# Shaping a minibinder against a bacterial N-acetyltransferase domain

The target is a bacterial protein containing an N-acetyltransferase domain, and the binder is a helical miniprotein of 66 residues.

Target sequence: MQVITLKEHPDYLAEAIRYFQKQWAGPDSLMVYEDSLTHSFSANPLPQWLLLVNEEIAADGRYQIIGCGGLIPNDFISRMDLTPWLCALYVDPLWRGQGGARLLIETAKQRAAGAGFDSLYLCTDLSTFYEKFAFEPIGTGYHPWGESSIIYRCSLT

Starting binder sequence: DEEDERLVREAIARVKELLEELGDPDGDRFVRQVREKVRHLLREGASREEVEEFVDKAMRVFREAN

Predicted structure:
């Protein structure tokens, strides 16, 4: 398995939209993913959309998408001074336990560092999963829908 | 509106309790999906009971898959 970016592999756009929608969209957010992925090919260093693919399975000349992640300016959270953010991390259940999440996270770090950022952030409602990937909690952030999350930071320097 | 947001927060609190119990890294996706579906149901006029039934079913399905 490997990680590719949508920006470097634009022929994956339609499949990537379907994949992100399947894993992350609800009834009211389908266009959020379609629009966000469609408009990710500018010269701006963000967003970057990451696709975990399985090279052993191919259809229509492309590898099967088995996981995803995103590198974005802000993950809908009050700390607008912090950027960039890792979001939308997911690996298909059948492919878990084979290092896919680590590969996505490490690729996100490499892409953020390559774009000149000194830190990578994420927010989560859950346990300390990301601490094993060198993320440390730095405080609480607040979402526009009235909930809070713990913000984690990883140094890229 | 305020009542709807309270029902959403209650639903999410239940989901977060389950996820702490299971320790599953897939939990952020599940929380997002439940929040969006509950908001959608409430916009379409779903009752408190219908929202609770949806949350109950979603949590059972998630527990069985993980």

The target's site takes in a helix end and the following loop (Gln21 to Ser29), residues between Leu89 and Ala101, the stretch from Thr124 to Tyr130, and Trp145 and Glu147. Every structure and effect described here was computed, not measured: each outcome rests on how a structure prediction model rated the interface.

Each mutant was made from, and compared with, the best design so far. At first that was the starting binder, which could not be placed reliably on the target.

## The binder's second helix

Val31Ile + Gln33Tyr gave a poorer predicted binder than the start. Both swaps added bulk to helix 2, but neither design had a trustworthy position on the target, so contacts could not explain the difference.

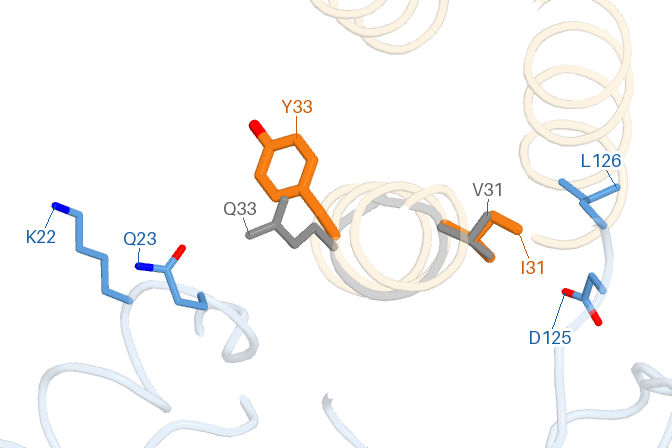
Val31Ile + Gln33Tyr near target Lys22, Gln23, Asp125 and Leu126, with old side chains gray, new ones orange and target residues blue, as in all the close-ups. Each close-up shows one of several predicted models, with close polar atoms joined by dashes; a bond that most other predictions lack is treated as absent in the text.

Asp28Glu + His40Arg was also a poorer predicted binder. It lengthened an acid and added a firm positive charge in the same helix. Its placement remained uncertain, leaving no structural explanation, and the starting design stayed.

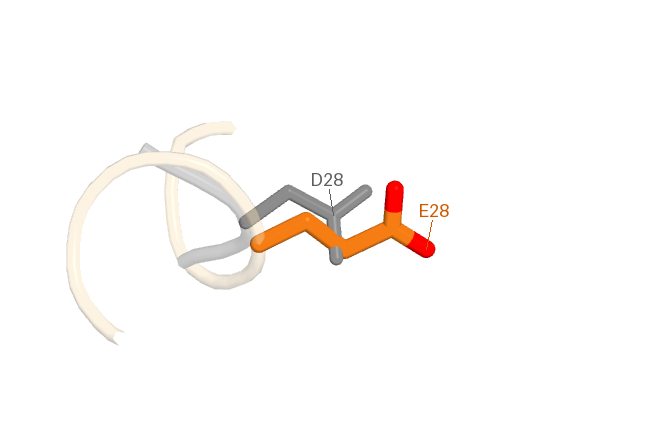
Asp28Glu, with the old binder laid onto the new pose and no target residue close enough to draw.

## The binder's loop and the helices around it

Glu20Arg + Asp26Phe made a far better predicted binder, now with a well-defined position. The binder's Arg20, in helix 1, formed a salt bridge with target Asp125, hydrogen-bonded to its backbone and leaned against Leu126. In the binder's loop, Phe26 settled among target Leu89, Tyr90, Val91, Arg96 and Ala101. A cation suits an acidic partner and a phenyl ring suits a largely nonpolar pocket, so either swap or both could have helped. The pair was carried forward.

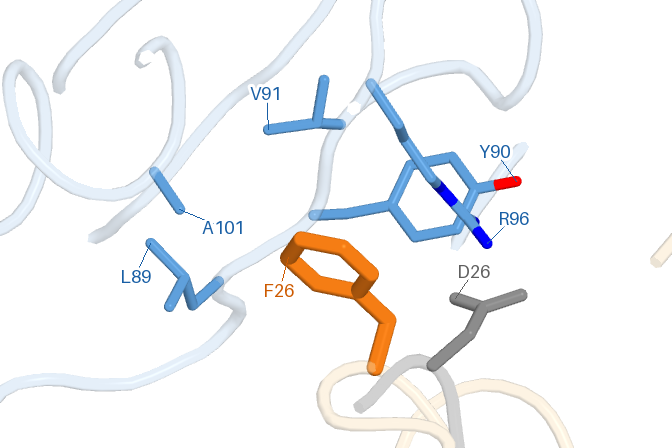
Asp26Phe among target Leu89, Tyr90, Val91, Arg96 and Ala101.

With Pro25Ser + Asp28Ser, the design became a much poorer predicted binder. Ser25 still met target Phe129, as the loop's proline had. The binder's Asp28, however, had hydrogen-bonded to target Thr124 and rested against Leu126, whereas serine only grazed Trp24 and Leu126. Binder Arg20 also lost its backbone bond to Asp125. A shorter side chain and a looser loop may both have contributed.

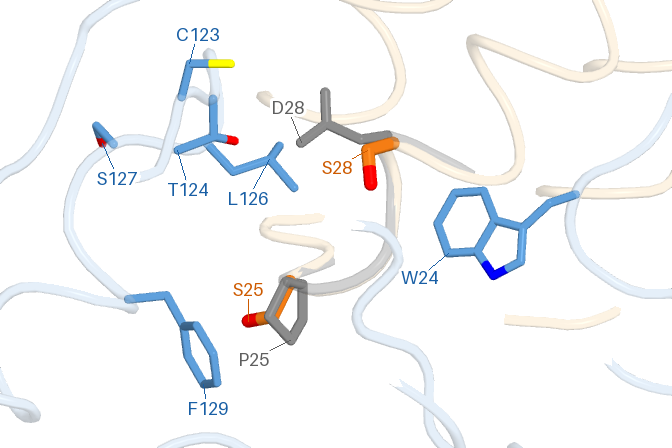
Pro25Ser + Asp28Ser with target Trp24, Thr124, Leu126 and Phe129.

Arg29Ala + Ala65Glu produced a far better predicted binder. Alanine gave up the arginine's hydrogen bonds to target Gln23 but kept contact with Trp24 and Tyr90, while Glu65, in helix 3, merely brushed target Pro93. Elsewhere, binder Asp24 gained a salt bridge with target Arg96, and binder Asp28 and Gln33 came against Trp24. Removing a long side chain plausibly let helix 2 sit closer, although the swaps were not tested apart. Both joined the best design so far.

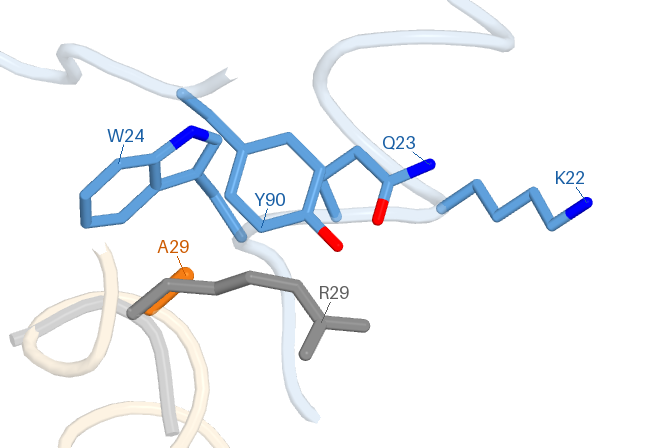
Arg29Ala beside target Lys22, Gln23, Trp24 and Tyr90.

Phe26Tyr + Glu36Pro was a much poorer predicted binder. Tyrosine kept target Tyr90, Val91 and Arg96 but lost Leu89 and Ala101, suggesting that the pocket had little room for a hydroxyl. Proline, which tends to disrupt helices, touched target Pro27 but lacked the glutamate's hydrogen bonds to Ser29 and the Gly26 backbone. Binder Gly23 gained a bond to target Ser127, but binder Asp24 lost its bridge to Arg96.

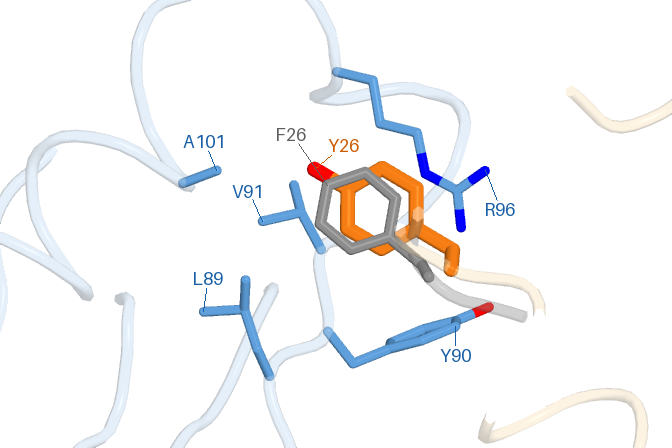
Phe26Tyr with target Leu89, Tyr90, Val91, Arg96 and Ala101.

## The target's acidic patch and nonpolar pocket

A far poorer predicted binder came from Lys16Arg + Gln33Asp. In helix 1, arginine preserved the lysine's salt bridges with target Asp125 and Glu147 and its contact with Leu126. The visible change was at binder position 33. Glutamine had hydrogen-bonded to the backbone of target Lys22, Gln23 and Ala25 and lain against Trp24, while aspartate hardly reached Ala25. Being shorter and unable to donate hydrogen bonds, aspartate was the likelier cause.

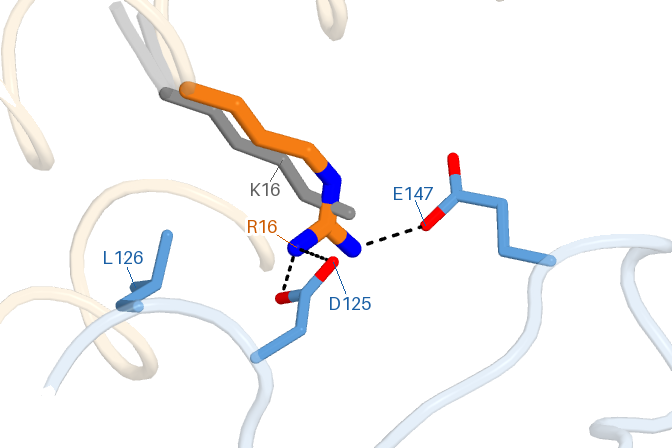
Lys16Arg facing target Asp125, Leu126 and Glu147.

Phe26Met + Ala29Val likewise yielded a much poorer predicted binder. Methionine reached target Phe129 but left Val91 and Ala101, so a flexible chain seemed to fill the pocket differently from a flat ring. Valine added contact with target Gln23, yet binder Asp28 and Gln33 both came away from Trp24. The branched side chain may have propped helix 2 off the surface.

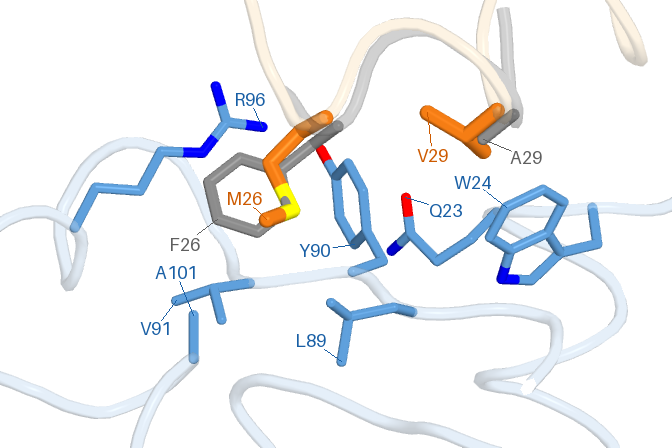
Phe26Met + Ala29Val with target Trp24, Leu89, Tyr90, Val91 and Ala101.

Lys16Tyr + Phe26Asp made for a far poorer predicted binder. Tyrosine touched target Asp125 but could not replace the lysine's salt bridges, and aspartate only skimmed the pocket that phenylalanine had occupied. Binder Arg20 and Asp24 lost their salt bridges too. With a charge gone from one contact area and a ring from another, the loss probably had more than one source.

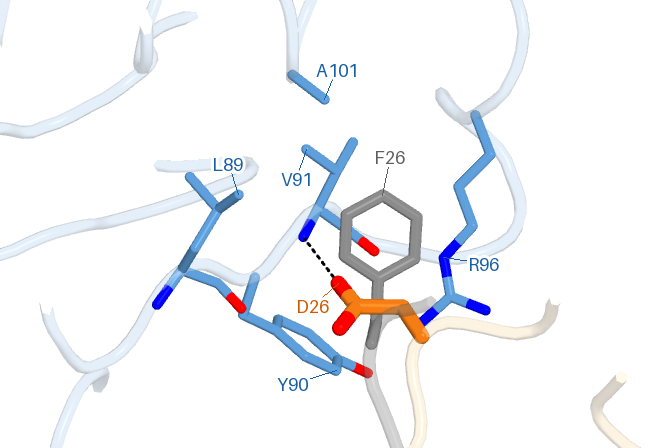
Phe26Asp at target Leu89, Tyr90, Val91 and Arg96.

The mutant Ile12Lys + Asn66Tyr was a much poorer predicted binder. Lysine formed a salt bridge with target Glu147, which isoleucine had only grazed, but binder Arg20 lost its bridge to Asp125, and binder Asp28 ended up near that same acid. At the binder's C-terminus, tyrosine dropped the asparagine's hydrogen bond to target Arg96. The new ion pair apparently did not pay for the disturbance.

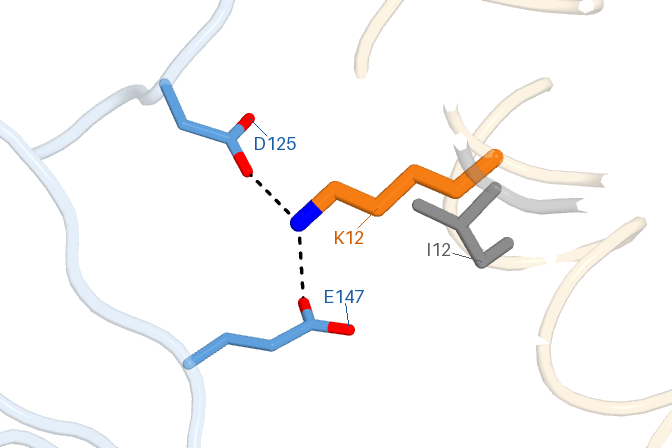
Ile12Lys near target Asp125 and Glu147.

Arg20Glu + Ala29Arg, which restored two starting residues, gave a far poorer predicted binder. Glutamate lost the arginine's bonds to target Asp125, as expected between like charges, and only brushed Ser127. Arg29 recovered its hydrogen bonds to target Gln23, but binder Asp28 and Gln33 lost contact with Trp24. This fitted the idea that a bulky residue at 29 bonds locally at its neighbours' expense.

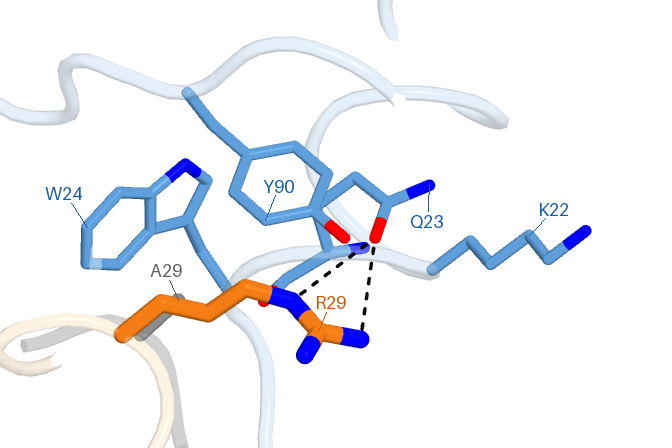
Ala29Arg beside target Lys22, Gln23, Trp24 and Tyr90.

## Helix 2 along the target's Trp24 and the adjoining loop

Arg32Ala + Glu36Asp was a better predicted binder. Ala32 retained contact with target Trp24 while giving up a hydrogen bond to target Tyr33. Asp36 traded the glutamate's bond to the target's Gly26 backbone for bonds to the backbone of Asp28 and Ser29, and still bonded to the Ser29 side chain. Binder Lys37 now met target Pro27, and binder His40 hydrogen-bonded to target Asp28. The shorter side chains seemed to allow a closer fit, even though Asp36 lay near the like-charged target Asp28. Both swaps were carried forward.

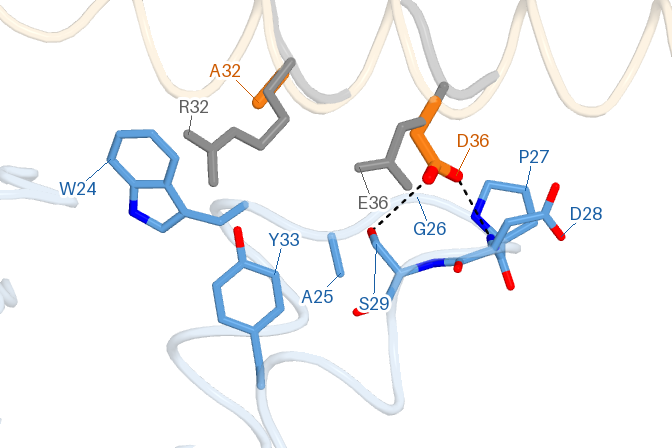
Arg32Ala + Glu36Asp along target Trp24 to Ser29, with target Tyr33.

Pro25Leu + Gln33Asn resulted in a much poorer predicted binder. Leucine still contacted target Phe129. Asparagine kept the bond to the target's Ala25 backbone but no longer reached Lys22, Gln23 or Trp24, and binder Asp36 lost its bonds to Ser29. The amide may need glutamine's extra length, though losing the rigid proline could also have mattered.

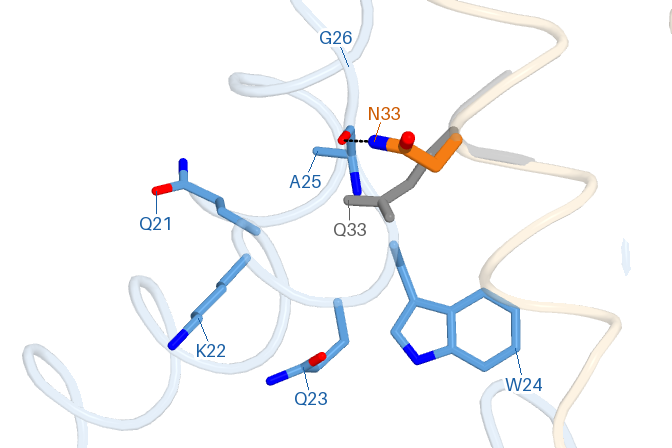
Gln33Asn against the target stretch from Gln21 to Gly26.

Lys16Arg + Gln33Met was a poorer predicted binder. Arginine again held the bridges to target Asp125 and Glu147, though it lost contact with Leu126. Methionine, similar in length to glutamine but lacking its amide, made no backbone hydrogen bonds and only grazed target Trp24 and Ala25. Binder Asp36 also let go of Ser29. Length alone did not appear to be enough at position 33.

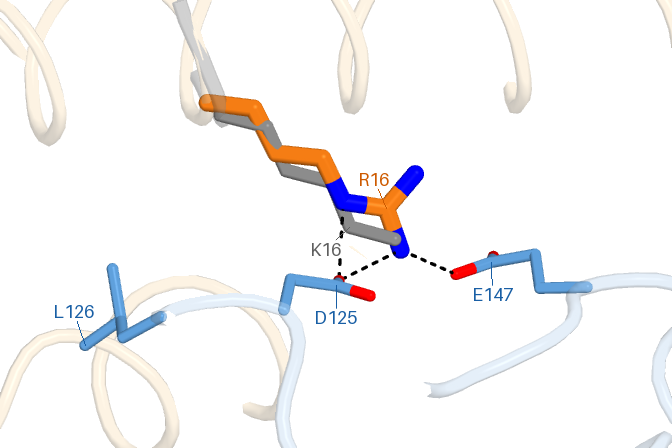
Lys16Arg with target Asp125, Leu126 and Glu147.

## Contacts around the target's Asp125 and Leu126

Lys16Leu + Leu19Asp led to a far poorer predicted binder. Leu16 touched target Asp125 but offered no charge to it or to Glu147. Asp19 all but lost the leucine's nonpolar contact with target Leu126, and binder Arg20 lost its bonds to Asp125. Helix 1 had become more negative opposite an acidic surface, a plausible reason for the drop.

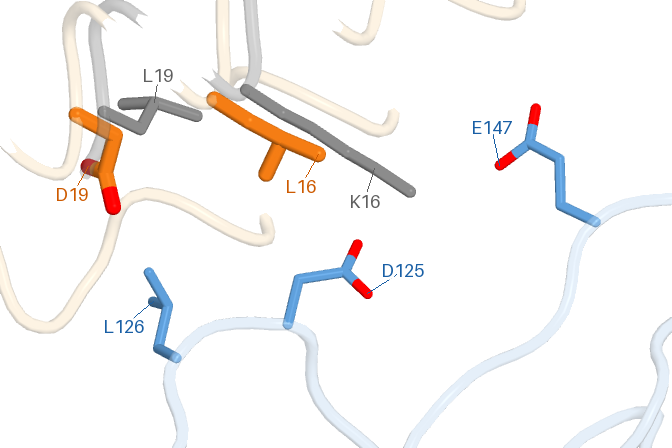
Lys16Leu + Leu19Asp facing target Asp125, Leu126 and Glu147.

Asp28Ile + Arg35Tyr was a much poorer predicted binder. Isoleucine stayed against target Trp24 but lost Leu126 and the hydrogen bond to Thr124. Tyrosine preserved the arginine's contact with target Trp145 but not its salt bridge with Glu147. At both positions, nonpolar contact seemed an inadequate substitute for a matched polar one.

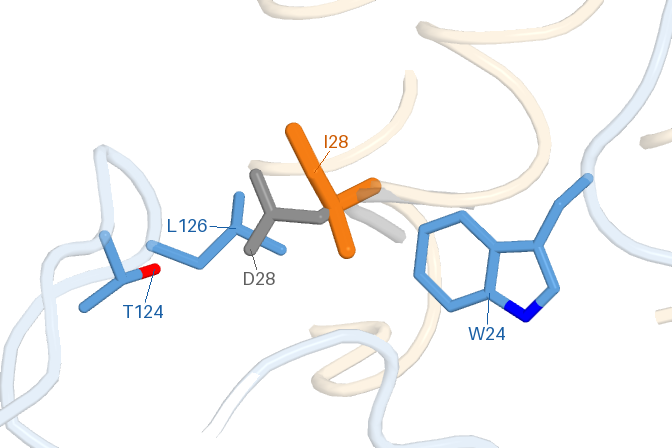
Asp28Ile among target Trp24, Thr124 and Leu126.

From Arg20Glu + Asp36Trp came a far poorer predicted binder. Glu20 lost the arginine's bonds to target Asp125 and found no lasting partner. Tryptophan lay across target Ala25, Gly26 and Ser29 without any of the aspartate's hydrogen bonds, and binder Gln33 lost its hold on Trp24 and Ala25. Charge repulsion and excess bulk may each have played a part.

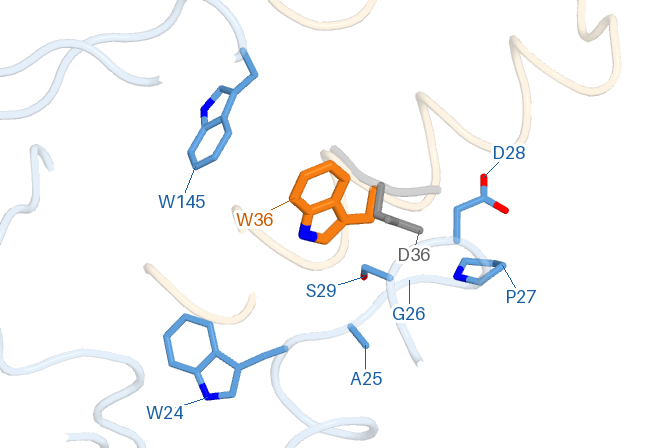
Asp36Trp by target Ala25, Gly26, Asp28 and Ser29.

Pro25Ser + Gly27Pro gave a poorer predicted binder. Serine lost the proline's contact with target Phe129, which binder Phe26 picked up. The new proline, at the start of helix 2, pressed against target Leu126 where glycine had hardly touched it, but binder Leu19 and Asp28 both lost that residue. Moving the proline probably reshaped the turn.

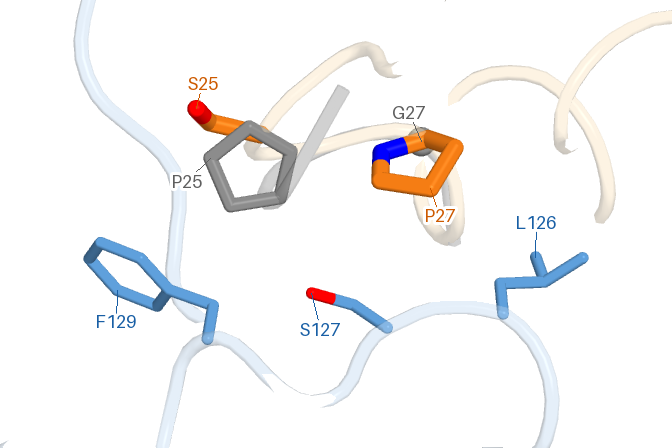
Pro25Ser + Gly27Pro near target Leu126, Ser127 and Phe129.

## The whole interface

The best design overall carried Glu20Arg + Asp26Phe + Arg29Ala + Arg32Ala + Glu36Asp + Ala65Glu. It was a far better predicted binder than the start, and its interface was modelled with confidence.

Final binder sequence: DEEDERLVREAIARVKELLRELGDPFGDAFVAQVRDKVRHLLREGASREEVEEFVDKAMRVFREEN

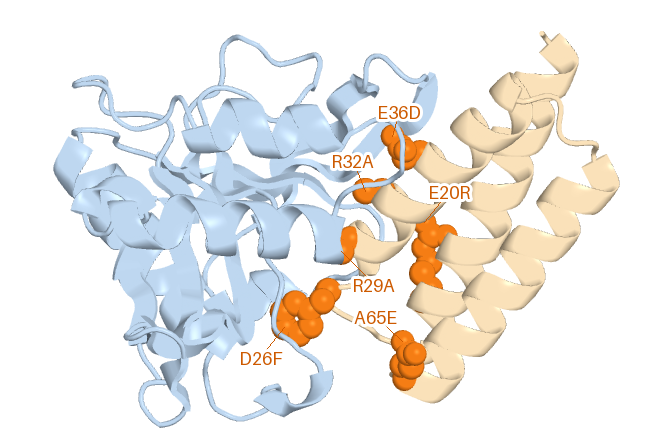
The final complex, with the target pale blue, the binder pale orange and the side chains that differ from the start as orange spheres.

## What this target wants from a binder

Because the swaps came in pairs, the preferences at single positions are inferences. The predictions favor phenylalanine at binder position 26, in the pocket lined by target Leu89, Tyr90, Val91, Arg96 and Ala101, with Pro25 beside it against target Phe129 and Asp24 paired with target Arg96. They favor positive charge facing target Asp125 and Glu147, supplied by binder Lys16, Arg20 and Arg35, with nonpolar Leu19 against target Leu126.

Along helix 2, they favor small side chains at 29 and 32, next to target Trp24, and polar ones of the proper reach around them: aspartate at 28 for target Thr124, glutamine at 33 for the backbone near target Ala25, and aspartate at 36 for target Ser29. Further along, binder His40 and Arg43 meet target Asp28.

The predictions argue against acids at binder positions 19, 20 and 26, uncharged residues at 16, bulk at 29, proline or tryptophan at 36, and replacing Pro25, Phe26 or Gln33 even with something similar. They also disfavor a new contact that comes at the cost of those its neighbours already make.